Student: What surface does the binder cover on this target, a DUF2141 domain-containing protein from Flavobacteriales?

The target sequence is: MKKIISFFTFLFCSLVFAQTQPKEFTLNIENLKGVDGFLKIDIYRNVENYTRGINAYKSFYIRVEDKEKYQLSIKDFPNNYYAIKVFLDTNHNKVLDKTWIGIRKEPYAFSGNTKPYFREPTFEEAKILIDDSNREITMKLK

The starting nanobody, numbered sequentially along its chain, is: QVQLQESGGGLVQAGGSLRLSCAASGSISNINIAGWYRQAPGKQREFVAISYGGKIGYAGSVKGRFTISRDNAKNTVYLQMNSLEPEDTAVYYCNVNHQNEEYWGQGTQVTVSA

Modelled complex:
């Protein structure tokens, strides 16, 4: 009787403990090309903020030197749809610089599978689902 | 949570000086990047000054007139603005990083009259 009760108590505690693990989101940024600058990462949850480039759900500004990759881990990240902008800011203006003729641009990436040629993707095009089965993504700077 | 409060703005005549302060609240003990930005009505927010890793940068329009500094013991970032011009009129925003996450203040108005 005593040993059976202890076994059930141990098993129940293990199940409860497993259900309380934190929900991390992992974002892998690749193709930094060793550029010295600041990696700007903006994560949006709605179309208005994404379109205006303001009030991101989370924003990161990270000094990078002589790196090819960077990994960002965010704890307790809710399941939702998100749109993510990433670029290397080299002049501190916190805006993705590009020239119309395309000669010299800051490296950048947007989430999602749609890659428009002469514009940024819309929120719907950049939108990705992050849920319990999809909590790690990779974005390659262009 | 990190909260930023700018102060020290106001109305000043051209040629005058102002000192802006940006106090970080909470348990911030390590601001590794601090900066000032400004936005005039109807214009995009623009870079003014940045401090990171012992380095300091300024926008060309303010270099030699403005000085960014920090007091780590008070978790406060400063912008000393000298020789103010009417073109410096804007809302000034503090920007800092805490654990790589970026935070912005609510802004303080600076108005420079001719």
């Amino acid at each position: 009787m005593k040993k059976i009760i202890s076994f059930f108590t141990f098993l129940f505690c293990s199940l409860v403990f497993a259900q309380t693990q934190p929900k991390e989101f992992t974002l892998n940024i690749e193709n930094l090309k060793g550029v010295d600058g600041f990696l700007k990462i903006d994560i949006y949850r709605n179309v208005e903020n994404y379109t205006r480039g303001i009030n991101a759900y989370k924003s990161f500004y990270i000094r990078v030197e002589d790196k090819e990759k960077y990994q960002l881990s965010i704890k307790d990240f809710p399941n939702n749809y998100y749109a993510i902008k990433v670029f290397l800011d080299t002049n501190h203006n916190k805006v993705l610089d590009k020239t119309w003729i395309g000669i010299r641009k800051e490296p950048y990436a947007f989430s999602g599978n749609t890659k428009p040629y002469f514009r940024e993707p819309t929120f719907e095009e950049a939108k990705i689902l992050i849920d319990d089965s999809n909590r790690e993504i990779t974005m390659k700077l262009k | 949570q990190v909260q930023l409060q700018e102060s020290g703005g106001g109305l000043v005549q051209a040629g005058g000086s102002l000192r802006l302060s940006c106090a970080a609240s909470g348990s911030i003990s390590n601001i590794n990047i601090a900066g000032w930005y400004r936005q005039a009505p109807g214009k995009q927010r623009e870079f003014v000054a940045i401090s990171y890793g012992g380095k300091i940068g300024y926008a060309g329009s303010v270099k030699g007139r403005f000085t960014i500094s920090r007091d780590n013991a008070k978790n406060t970032v400063y912008l000393q603005m000298n020789s103010l011009e009417p073109e410096d009129t804007a809302v000034y925003y503090c920007n800092v990083n805490h654990q790589n996450e970026e935070y912005w203040g609510q802004g303080t108005q600076v108005t420079v009259s001719a």

Tutor: It covers a strand surface that includes the target's Phe38, Lys40 and the stretch from Lys58 to Arg63, plus a loop carrying His92 and Lys94. Every structure and effect on binding discussed here is computed, not measured.

Student: The first candidate is Glu101Trp + Glu102Tyr, in CDR3. What do those glutamates touch?

Tutor: Glu101 forms a salt bridge with the target's Lys58 and rests on Phe60. Glu102 bridges to Lys40 and Lys94, lies near Asp42 and shares a backbone hydrogen bond with Ser59. The edits are expected to hurt badly. No reliable pose emerges, probably because aromatic rings cannot balance the lysines' charge.

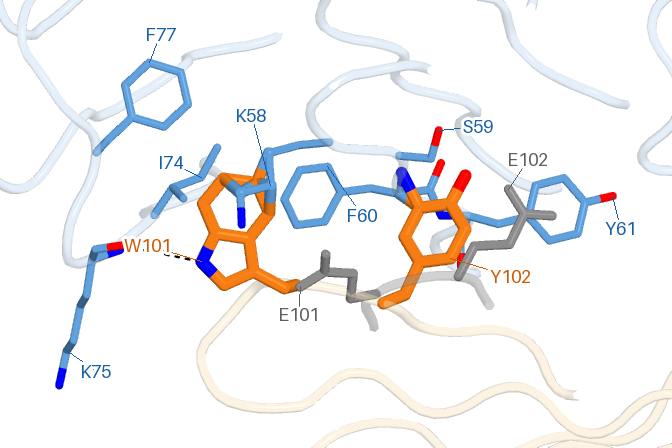
Glu101Trp + Glu102Tyr near the target's Lys58 to Tyr61, with old side chains gray, new ones orange and target residues blue. Dashes in these pictures mark polar contacts in a single prediction; the text follows the consensus of the predictions, so the two can differ.

Student: What about Asn97Asp, also in CDR3?

Tutor: Asn97 hydrogen-bonds to the backbone of the target's Tyr61. This candidate is expected to be a much weaker binder. Asp97 holds no lasting contact, although the binder's Asn100 gains a hydrogen bond to Tyr70. A negative charge may sit poorly beside that backbone.

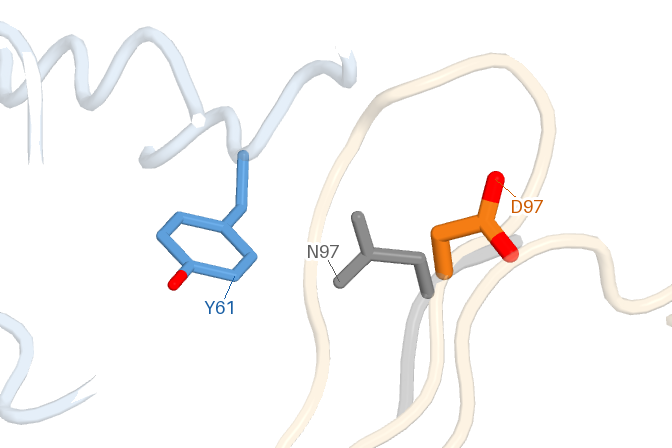
Asn97Asp beside the target's Tyr61.

Student: And Asn100Met + Glu101Ile?

Tutor: Asn100 pairs backbone to backbone with the target's Tyr61 and touches Ile62, while Glu101 holds Lys58. The modelled interface deteriorates sharply, leaving no dependable pose. The missing salt bridge is a plausible cause, but the two edits cannot be separated.

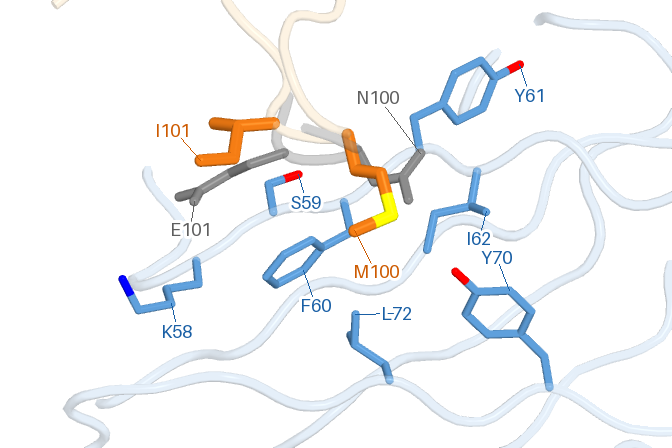
Asn100Met + Glu101Ile near the target's Lys58 to Ile62, Tyr70 and Leu72.

Student: How does Glu101Arg fare alone?

Tutor: It replaces the partner of the target's Lys58 and Phe60, and is expected to hurt greatly. The binder's placement becomes uncertain. Arginine would put positive charge beside a lysine, which suggests that this position needs its acid.

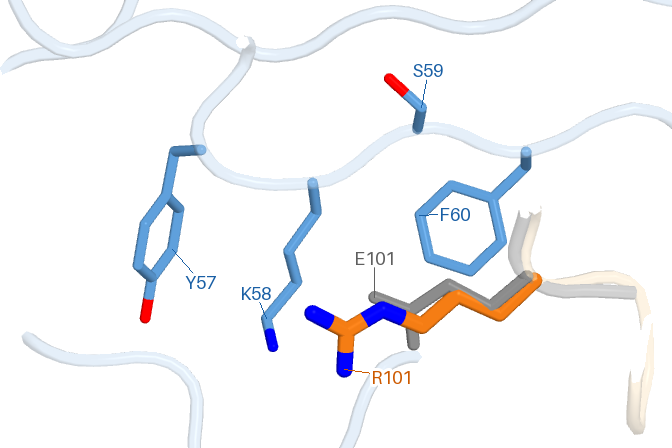
Glu101Arg beside the target's Tyr57 to Phe60.

Student: What happens with Glu101Tyr + Glu102His?

Tutor: These glutamates pair with the target's Lys58, Lys40 and Lys94. A far weaker binder is expected, with no convincing pose. Both new rings can hydrogen-bond, but that apparently cannot stand in for negative charge.

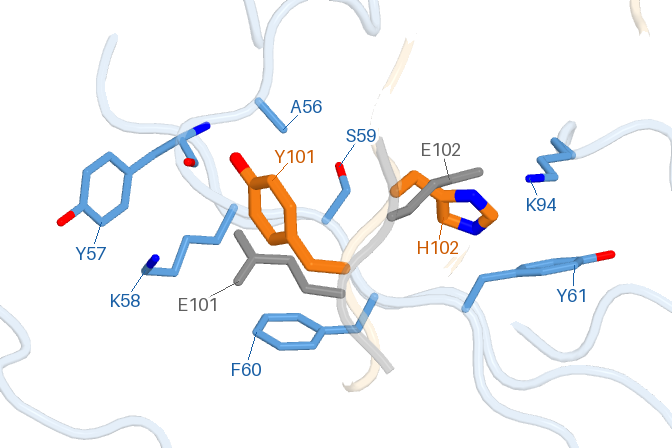
Glu101Tyr + Glu102His laid onto the earlier pose, near the target's Ala56 to Tyr61 and Lys94.

Student: What does Gly57Glu do in CDR2?

Tutor: Gly57 has no regular contact with the target. The modelled interface improves, and this candidate becomes the current lead. Glu57 lies against the target's His92 and hydrogen-bonds to it, so the longer side chain probably reaches a partner that glycine cannot.

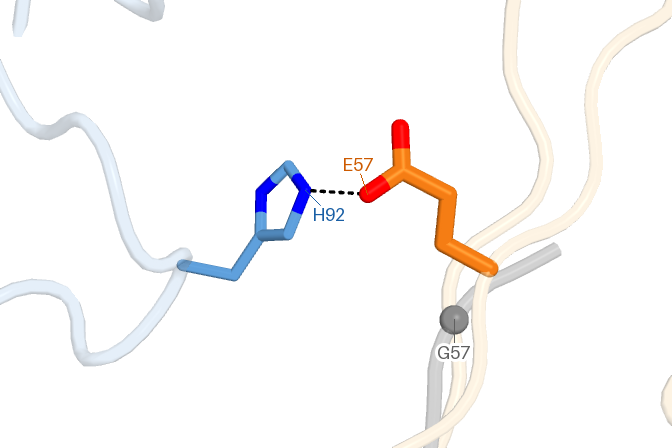
Gly57Glu beside the target's His92.

Student: Starting from that lead, what about Tyr52Lys?

Tutor: Tyr52, in CDR2, rests against the target's Phe38 and Arg63. The edit is expected to hurt severely. Lys52 still touches Phe38 but brings its charge close to Arg63, while the binder's Lys55 is no longer near that arginine. Repulsion and the loss of a broad ring are likely costs.

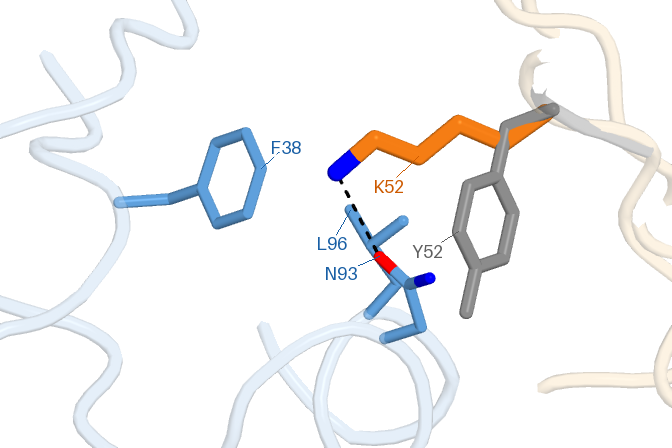
Tyr52Lys, with the old binder laid onto the new pose, near the target's Phe38, Asn93 and Leu96.

Student: And Tyr52Lys + Asn97His together?

Tutor: Tyr52 covers the target's Phe38 and Arg63, and Asn97 bonds to the Tyr61 backbone. The modelled interface deteriorates greatly, with no trustworthy pose. Tyr52Lys is damaging alone, so this says little about histidine.

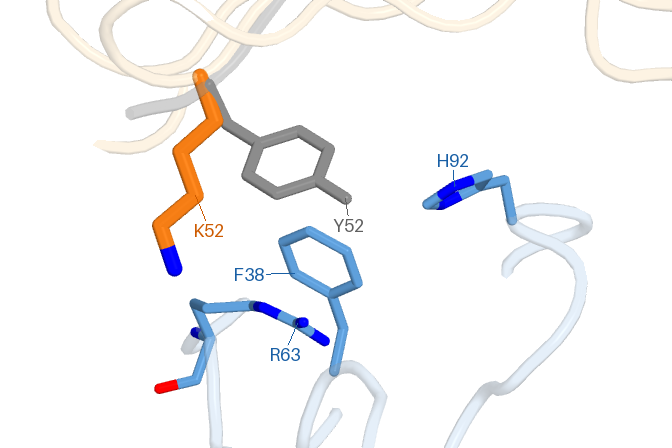
Tyr52Lys laid onto the earlier pose, near the target's Phe38, Arg63 and His92.

Student: How about Asn95Lys + Asn100Lys, in CDR3?

Tutor: Asn95 hydrogen-bonds to the target's Lys94, and Asn100 contacts Tyr61 and Ile62. This is expected to be a much weaker binder, and it finds no clear pose. Extra positive charge probably suits a lysine-rich surface poorly, though either edit could be responsible.

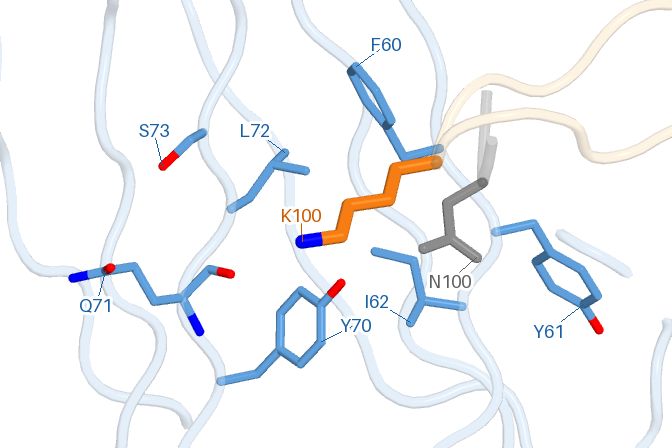
Asn100Lys laid onto the earlier pose, near the target's Phe60 to Ile62 and Tyr70 to Ser73.

Student: What about Asn100Asp?

Tutor: Asn100 has its backbone bond to the target's Tyr61 and its contact with Ile62. The modelled interface is essentially unchanged, so the current lead stays. Asp100 keeps both and adds a hydrogen bond to Tyr70. The cost of shedding water from a charged group may cancel that gain.

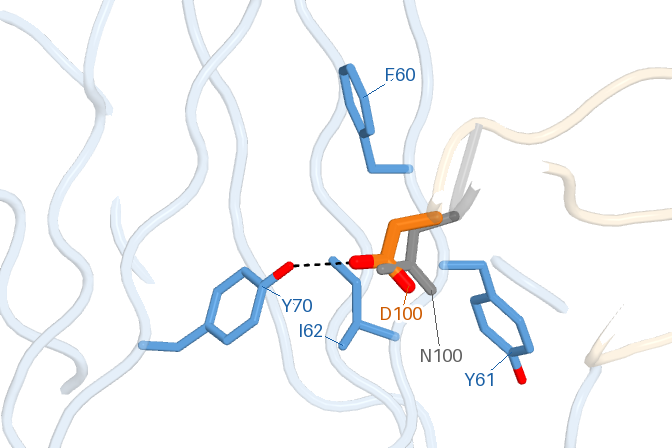
Asn100Asp beside the target's Phe60 to Ile62 and Tyr70.

Student: And Ile50Thr + Tyr52Phe, in CDR2?

Tutor: Ile50 leans on the target's His92, and Tyr52 on Phe38 and Arg63. The pair is expected to hurt considerably. The binder shifts, Thr50 loses touch with the target, and Phe52 keeps only Phe38. The binder's Tyr37 and Phe47 also lose His92. Trimming these side chains seems to loosen the hold on that loop, though neither edit is isolated.

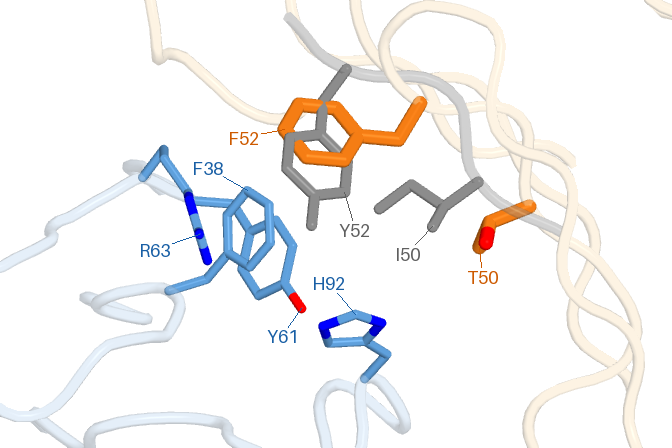
Ile50Thr + Tyr52Phe near the target's Phe38, Tyr61, Arg63 and His92.

Student: What does Ile50Lys do?

Tutor: Ile50 sits against the target's His92. The modelled interface deteriorates markedly. Lys50 keeps that contact and hydrogen-bonds to Tyr61, but the binder's Tyr37 loses its bond to the His92 backbone. A branched hydrophobic side chain probably supports this cluster better than a flexible, charged one.

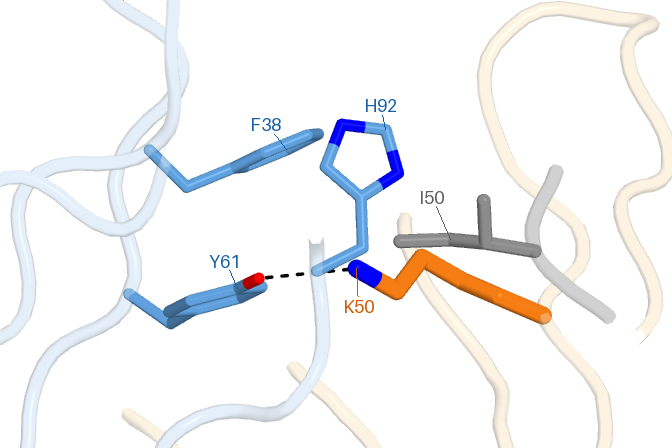
Ile50Lys near the target's Phe38, Tyr61 and His92.

Student: How does Asn30Ser + Asn100Val fare?

Tutor: Asn30, in CDR1, has no persistent target contact, while Asn100 meets Tyr61 and Ile62. This candidate is expected to be a stronger binder and becomes the current lead, keeping Glu57. Ser30 also stays clear of the target, and Val100 preserves both contacts. The binder's Tyr37 now touches Asn93, and Glu102 touches Phe60. Valine favors strand geometry and suits a hydrophobic neighbor, which may explain the gain, but serine could contribute indirectly.

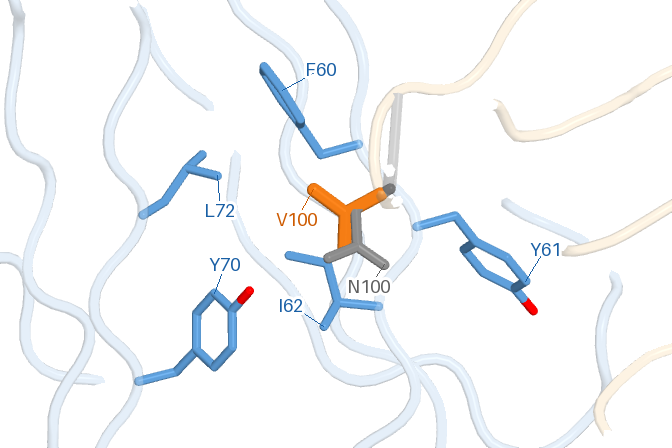
Asn100Val beside the target's Phe60 to Ile62, Tyr70 and Leu72.

Student: What about Asn97His + Glu102Tyr on that lead?

Tutor: Asn97 bonds to the target's Tyr61 backbone. Glu102 bridges Lys40 and Lys94 and lies along Ser59 to Tyr61. The edits are expected to hurt heavily, and no credible pose remains. Lost salt bridges, crowding by the rings, or both could be the cause.

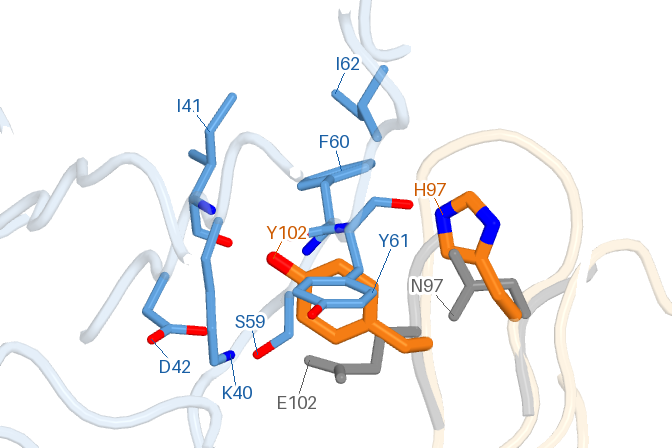
Asn97His + Glu102Tyr laid onto the earlier pose, near the target's Lys40 to Asp42 and Ser59 to Ile62.

Student: And Asn97Thr + His98Asp?

Tutor: Asn97 has that bond to the target's Tyr61, while His98, also in CDR3, makes no consistent contact. The modelled interface improves, making this the current lead. Thr97 rests against Tyr61 without the hydrogen bond, and Asp98 has no steady partner. The binder's Ile33 gains contact with Tyr61, Ile50 reaches Phe38, and Lys55 forms a salt bridge with Glu65, while Tyr37 leaves Asn93. A compact, neutral threonine may let the surfaces settle together, but neither edit can take sole credit.

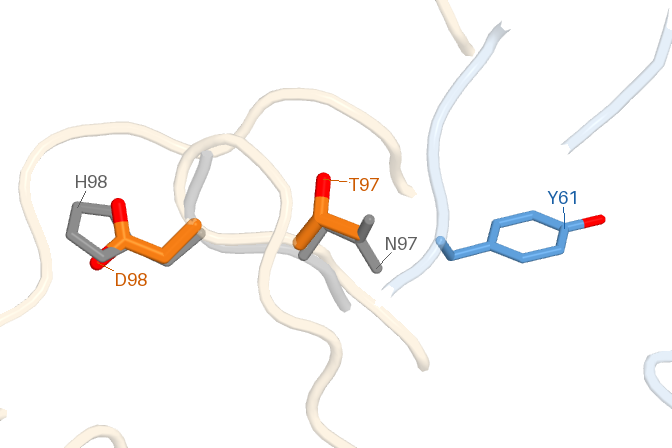
Asn97Thr + His98Asp beside the target's Tyr61.

Student: Which design is best overall?

Tutor: The one carrying Asn30Ser + Gly57Glu + Asn97Thr + His98Asp + Asn100Val. It is expected to be a far stronger binder than the start, and its interface is predicted with confidence.

Its sequence is: QVQLQESGGGLVQAGGSLRLSCAASGSISSINIAGWYRQAPGKQREFVAISYGGKIEYAGSVKGRFTISRDNAKNTVYLQMNSLEPEDTAVYYCNVTDQVEEYWGQGTQVTVSA

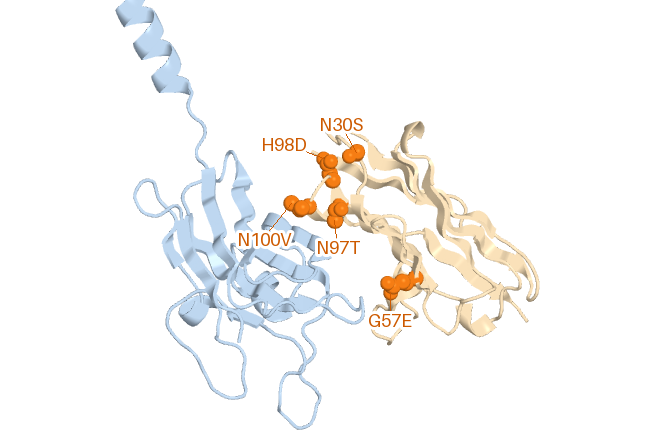
The final complex, with the target pale blue, the binder pale orange and side chains that differ from the start as orange spheres.

Student: So what does this target want from a binder?

Tutor: The predictions favor a CDR3 that pairs its backbone with the target's Ser59 and Tyr61, with Glu101 facing Lys58 and Glu102 facing Lys40 and Lys94. Every candidate replacing either acid fares much worse, though Glu102 is never changed alone. Small neutral residues suit binder position 97, and position 100 accepts asparagine, aspartate or valine, with valine in the best design.

Around the target's Phe38, Arg63 and His92, they favor hydrophobic Ile50, aromatic Tyr52 and a hydrogen-bonding Glu57, supported by the framework's Tyr37 and Phe47. They disfavor aspartate at 97, lysine at 50 or 52, arginine at 101, and gaining a new hydrogen bond at the expense of existing contacts.